Biochemist: The target is a SWIM zinc finger family protein from Methanobrevibacter sp.

Target sequence: MFILSHKKYGEFEDFDVSSESSPNTSYLVTIDHDEETCYCTCPDFRYRKDNLKFGGAKLDDNENHCKHIREVLNGSH

Starting nanobody, numbered sequentially: QVQLVESGGGLVQAGGSLRLSCTASGYDIVIPREAWYRQAPGKERELVAAISGGGRTKYADSVKGRFTISRDNTKNTVSLQMDSLKPEDTAVYYCNAFIIILDPGRRGEFWGQGTQVTVSS

Structure prediction before any mutation:
């Protein structure tokens, strides 16, 4: 999977990440640099959000990251 | 499909209080940031208060100590408690939110319709 683009918007940074299973699909990963949290629009993260206190995963909580979040965090950008 | 619904504006005497409320309509959303802005006649729209999903708050210097922003995550509701109101607080107040819609997977910035607050001398 690839980071196709990214944009910074105040405290938020958005990344378009390609899907491995759906070649023409991308998911939006959002990092909140003030809260040190992240979000993804992929199906895996959608199921996680209801168990997260703020609807987002902490950047250091790798257990609650989907693979798209991990690509953004480990890929250096 | 996602809407911000505001309530609580009106006319109040100086020194009085008002509580504004804003509720995000929608499901399968996450709201990392909510805020209140205001715009007085002939002036630019300005930030009044903001709250993060984690509860961190920011305030304009002109309202610190008088206004309190709070959030009820179970209802997707943000409120602005406005105490010790002054005539210079007279403005249209707008609810604002950065919302991530998880299906079909998009984000946006959303605004309420505005609610008038008038503080008489």

Structural biologist: All structures and changes in binding here are computed, not measured.

Biochemist: The binder's Arg33 in CDR1 pairs with target Glu11 and touches Phe12, while its Gly54 in CDR2 grazes target Glu35 and Phe54. Is R33Y+G54R a good or bad idea?

Structural biologist: Neither; predicted binding holds steady, so the starting design stays. Tyr33 keeps Phe12 but loses the salt bridge, while Arg54 hydrogen-bonds to the target backbone at Phe54 and Gly56. Gain and loss may cancel.

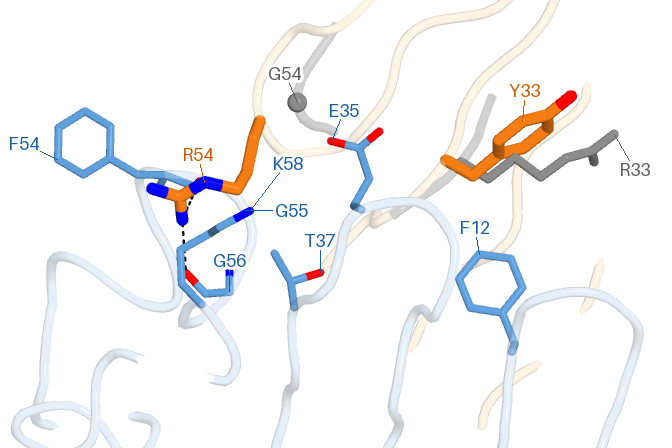
R33Y+G54R near target Phe12, Glu35 and Phe54, with old side chains gray, new ones orange and target residues blue. In every panel, a dashed line is a polar contact in that particular model; the description keeps to bonds found in a majority of the models.

Biochemist: The binder's Gly53 in CDR2 just brushes target Phe54. Does G53P hurt or help?

Structural biologist: It hurts badly in the prediction, and no reliable pose emerges. Proline may force a backbone shape this loop cannot tolerate.

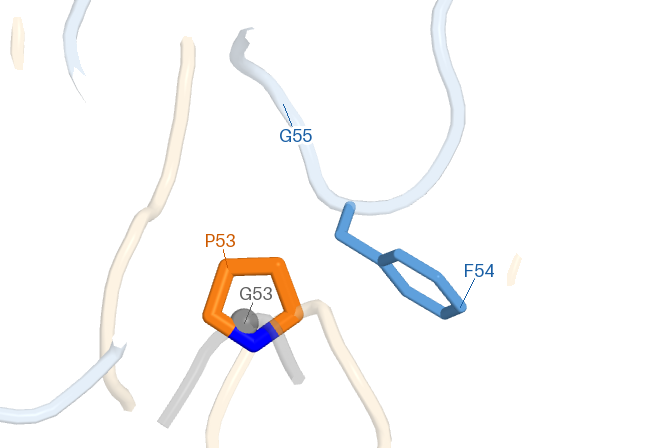
G53P beside target Phe54 and Gly55.

Biochemist: Arg107 in CDR3 forms a salt bridge with target Asp14. Should we expect R107Y to improve the binder?

Structural biologist: No, expect a decline. The variant cannot be placed with confidence, but losing the positive charge opposite Asp14 is a plausible cause.

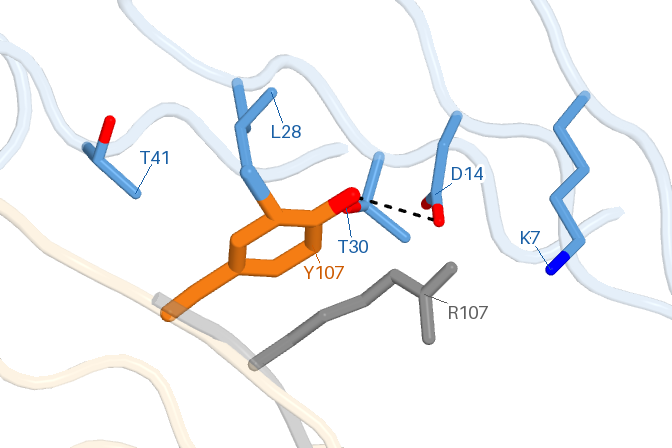
R107Y with target Asp14 and Leu28.

Biochemist: Asp103 in CDR3 pairs with the target's helical Arg46. Does D103G weaken or strengthen binding?

Structural biologist: Neither, as modelled, and it is not kept. Gly103 only skims target Tyr27 and Thr41, so that salt bridge seems dispensable.

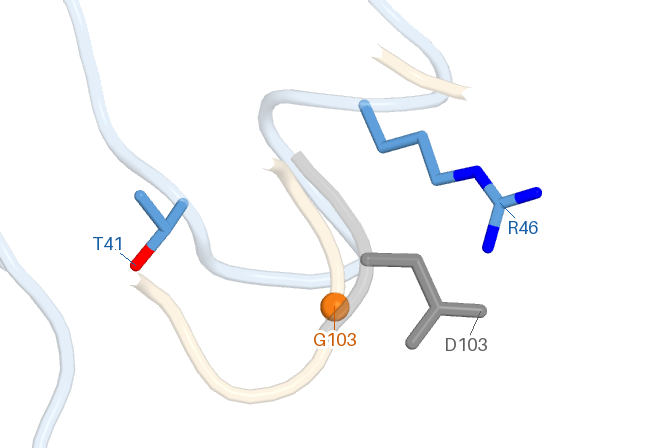
D103G near target Thr41 and Arg46.

Biochemist: Leu102 in CDR3 rests against target Thr41, Arg46 and Lys49. Would L102N lose grip?

Structural biologist: No, its predicted grip tightens, making it the best design so far. Asn102 still touches Arg46 and hydrogen-bonds to target Tyr39, while the binder's Ile100 gains target Leu28. A small amide probably suits these polar surroundings better than leucine.

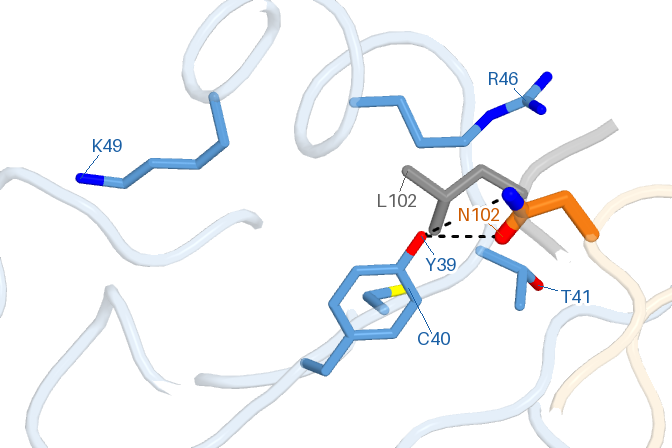
L102N among target Tyr39, Thr41, Arg46 and Lys49.

Biochemist: In CDR3, Ile101 grazes target Thr41, and Gly105 grazes Leu28 and Thr41. Good idea or bad, I101D+G105S?

Structural biologist: Neither, really; computed binding is similar, and the pair is set aside. The pose shifts, with Asn102 trading Tyr39 for the backbone of target Ser26. Neither new side chain makes a firm contact.

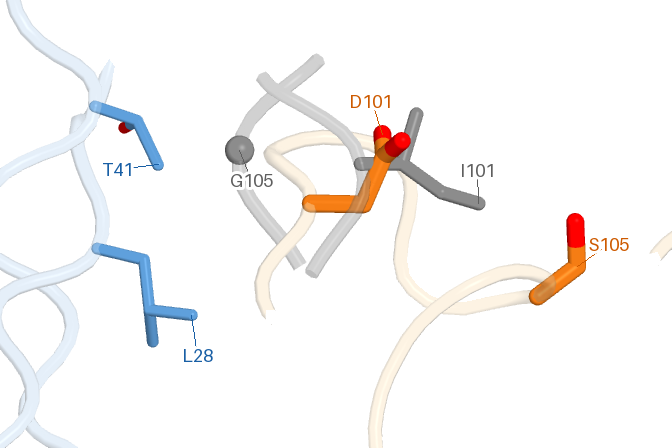
I101D+G105S near target Leu28 and Thr41.

Biochemist: Does G105S alone, at that lightly touching glycine, hurt or help?

Structural biologist: The prediction says it hurts severely, leaving no trustworthy pose. The loop may need glycine's flexibility unless Asp101 lets it settle differently, though the contacts do not establish that.

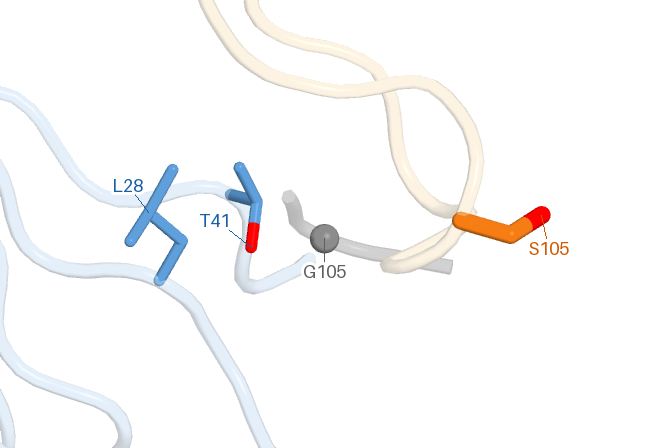
G105S laid onto the earlier design's pose, beside target Leu28 and Thr41.

Biochemist: The binder's Asn102 hydrogen-bonds to target Tyr39 and touches Arg46. Should N102R bring an improvement?

Structural biologist: No, a decline is expected. The hydrogen bond disappears, and Arg102 sits close to Arg46, where like charges probably repel.

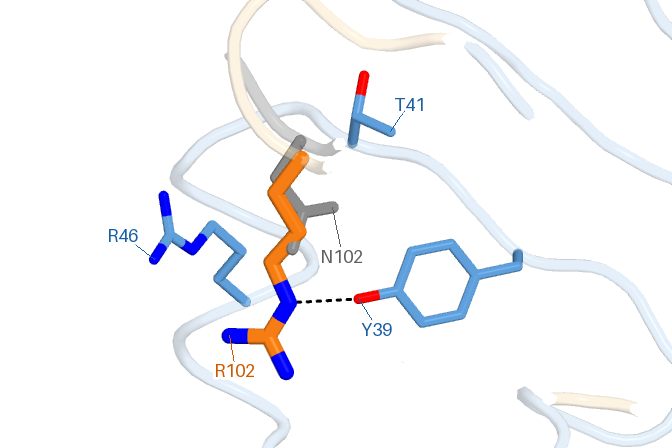
N102R with target Tyr39, Thr41 and Arg46.

Biochemist: Pro32 in CDR1 touches target Phe12, and Gly53 in CDR2 brushes target Phe54. Does P32L+G53S weaken or strengthen binding?

Structural biologist: It strengthens predicted binding and becomes the best design so far. Leu32 contacts target Phe12 and Gly55, while Ser53 and the binder's Val30 settle against Phe54. The binder's Ile31 gains backbone hydrogen bonds with target Lys53 and Gly55. A closer fit to that target loop likely helps, but neither substitution can take the credit alone.

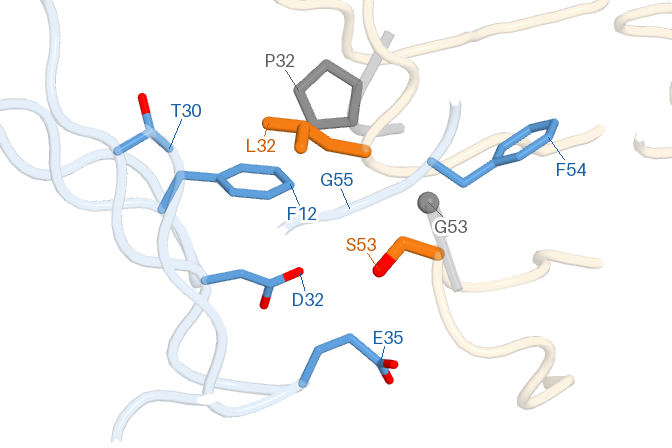
P32L+G53S with target Phe12, Phe54 and Gly55.

Biochemist: The binder's Leu32 now lies against target Phe12 and Gly55. Would L32R lose grip?

Structural biologist: Yes, its modelled grip loosens. Arg32 hydrogen-bonds to target Thr37 and the Gly55 backbone, but Ile31 loses its backbone pairing and its contact with Phe54. The longer side chain may push the loops apart.

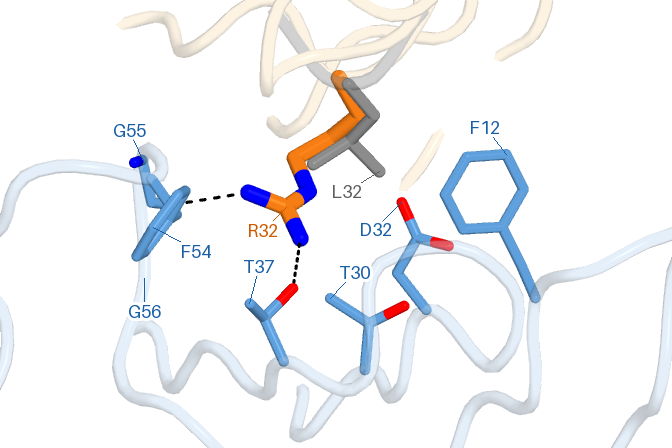
L32R with target Phe12, Thr37 and Gly55.

Biochemist: The binder's Ser53 sits against target Phe54. Is S53R a good or bad idea?

Structural biologist: Bad idea; predicted binding drops. Arg53 reaches target Phe54 and Gly55, but Val30 and Ile31 lose Phe54, and the backbone bond to target Lys53 goes. Its bulk probably crowds CDR1.

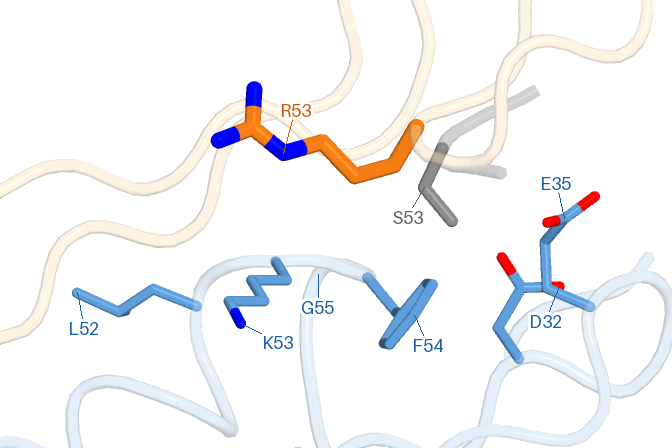
S53R beside target Lys53, Phe54 and Gly55.

Biochemist: Ser52 in CDR2 hydrogen-bonds to target Glu35. Does S52N hurt or help?

Structural biologist: It is predicted to hurt. Asn52 bonds to both Asp34 and Glu35 of the target, but the binder's Arg56 loses its bond to the Asp34 backbone, and Ile31 its bond to Gly55. The new contact seems to displace more useful ones.

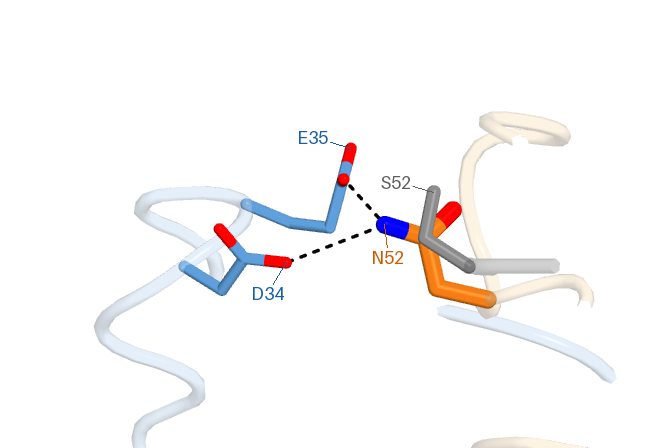
S52N with target Asp34 and Glu35.

Biochemist: With Ser52 bonded to target Glu35 and Asn102 to target Tyr39, should we expect S52N+N102L to improve things?

Structural biologist: No, expect a steep decline. Asn52 bonds as before, and Leu102 touches Tyr39 without the hydrogen bond. This fares worse than S52N alone, again suggesting that position 102 prefers asparagine.

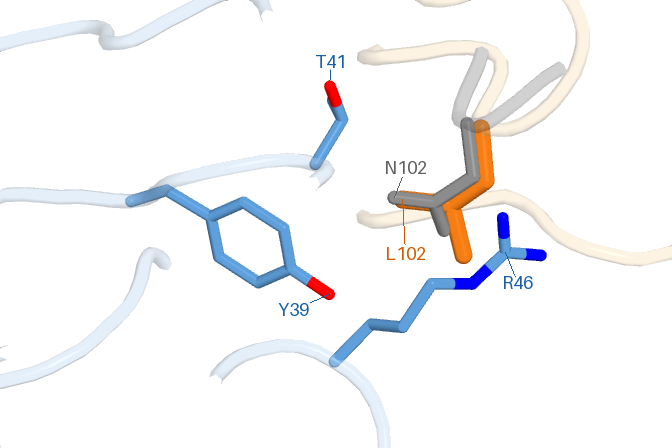
The N102L substitution of this variant, with target Tyr39, Thr41 and Arg46.

Biochemist: Phe98 in CDR3 lies against target Tyr9 and Phe12. Does F98H weaken or strengthen binding?

Structural biologist: It strengthens computed binding, giving the best design so far. His98 keeps only Phe12, and Ile100 regains target Leu28, which it lost with P32L+G53S. The smaller ring may let CDR3 seat better, though the contacts explain little.

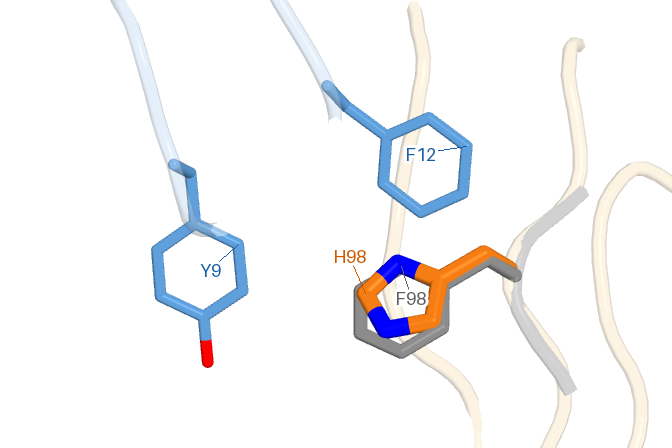
F98H beside target Tyr9 and Phe12.

Biochemist: Back at the binder's Leu32, against target Phe12 and Gly55, would L32F lose grip?

Structural biologist: Yes, its predicted grip slackens. Phe32 touches Phe12 and Tyr39 but leaves Gly55. Ile31 loses its bond to Gly55, and CDR2 loses links to target Asp34 and Glu35. Like arginine, the ring may be too large here.

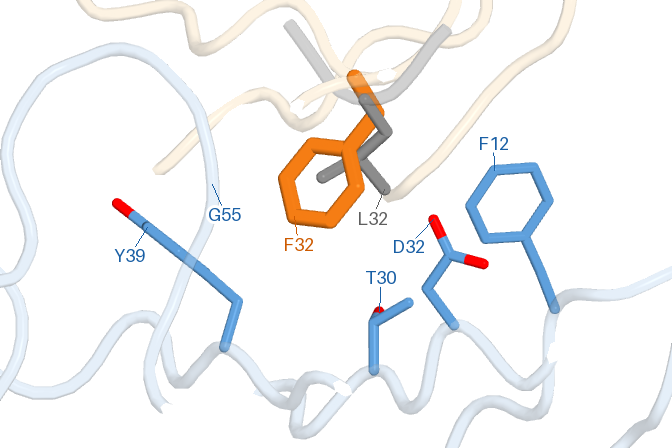
L32F with target Phe12, Tyr39 and Gly55.

Biochemist: The binder's Asn102 contacts target Tyr39 and Arg46. Good idea or bad, N102E?

Structural biologist: Bad idea; modelled affinity falls. Glu102 keeps the Tyr39 hydrogen bond and adds salt bridges to target Arg46 and Lys49, yet CDR1 loses contacts with target Lys53 and Phe54. Accommodating the longer, charged side chain may pull the binder off that loop.

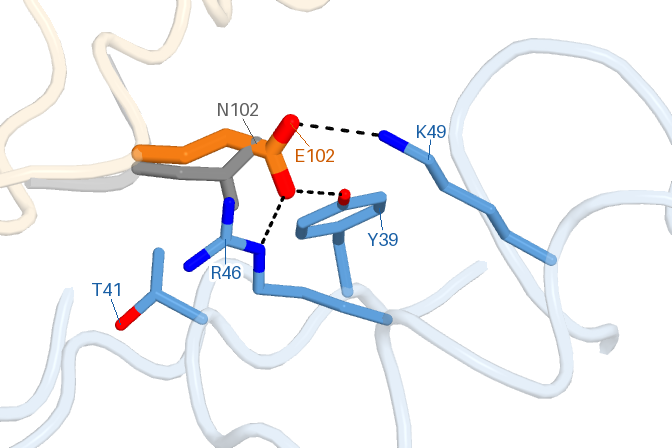
N102E among target Tyr39, Arg46 and Lys49.

Biochemist: Ile100 in CDR3 rests on the target's strand residues Leu28 and Tyr39. Does I100L hurt or help?

Structural biologist: It hurts greatly, by the prediction. Leu100 additionally touches target Thr30 and Thr41, but Ile31 loses its backbone pairing and Val30 leaves Phe54. Leucine's different branching may change how the whole binder sits.

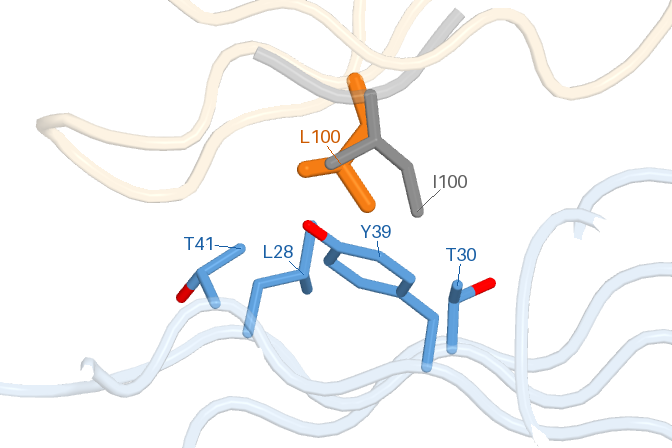
I100L with target Leu28, Thr30, Tyr39 and Thr41.

Biochemist: Which design is best overall?

Structural biologist: The one carrying P32L+G53S+F98H+L102N. It is predicted to bind far better than the starting nanobody, with a confidently modelled interface.

Final sequence: QVQLVESGGGLVQAGGSLRLSCTASGYDIVILREAWYRQAPGKERELVAAISSGGRTKYADSVKGRFTISRDNTKNTVSLQMDSLKPEDTAVYYCNAHIIINDPGRRGEFWGQGTQVTVSS

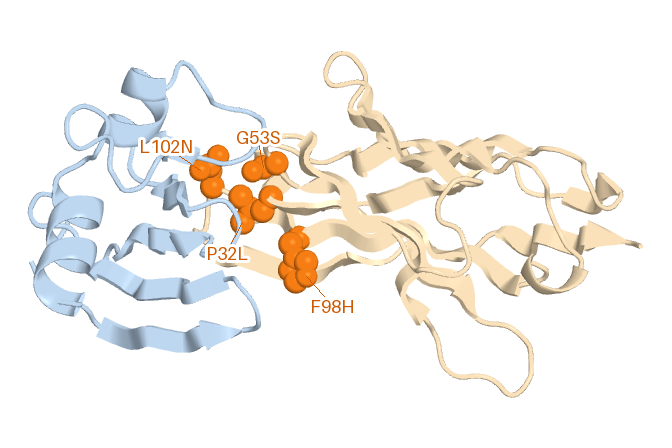
The final complex, target pale blue and binder pale orange, with side chains that differ from the start as orange spheres.

Biochemist: What does this target want from a binder?

Structural biologist: The predictions favor a close fit to the target loop from Lys53 to Gly55. The binder's Ile31 pairs with its backbone, while Val30, Ser53 and the framework's Arg71 and Asn73 gather around Phe54. Over the target's strands, they favor leucine at binder position 32 and histidine at 98 against Phe12, isoleucine at 100 against Leu28 and Tyr39, and a short, neutral amide at 102 bonding to Tyr39.

Among the polar contacts, they favor keeping the binder's Arg107 opposite target Asp14, and a small Ser52 beside Arg56 at target Asp34 and Glu35. They argue against proline at binder position 53, bulkier residues at 32, 52 or 53, leucine at 100, arginine or glutamate at 102, and serine alone at 105. Above all, extra local contacts repeatedly fail to pay in these models when they cost CDR1 its hold on the target's Phe54 loop.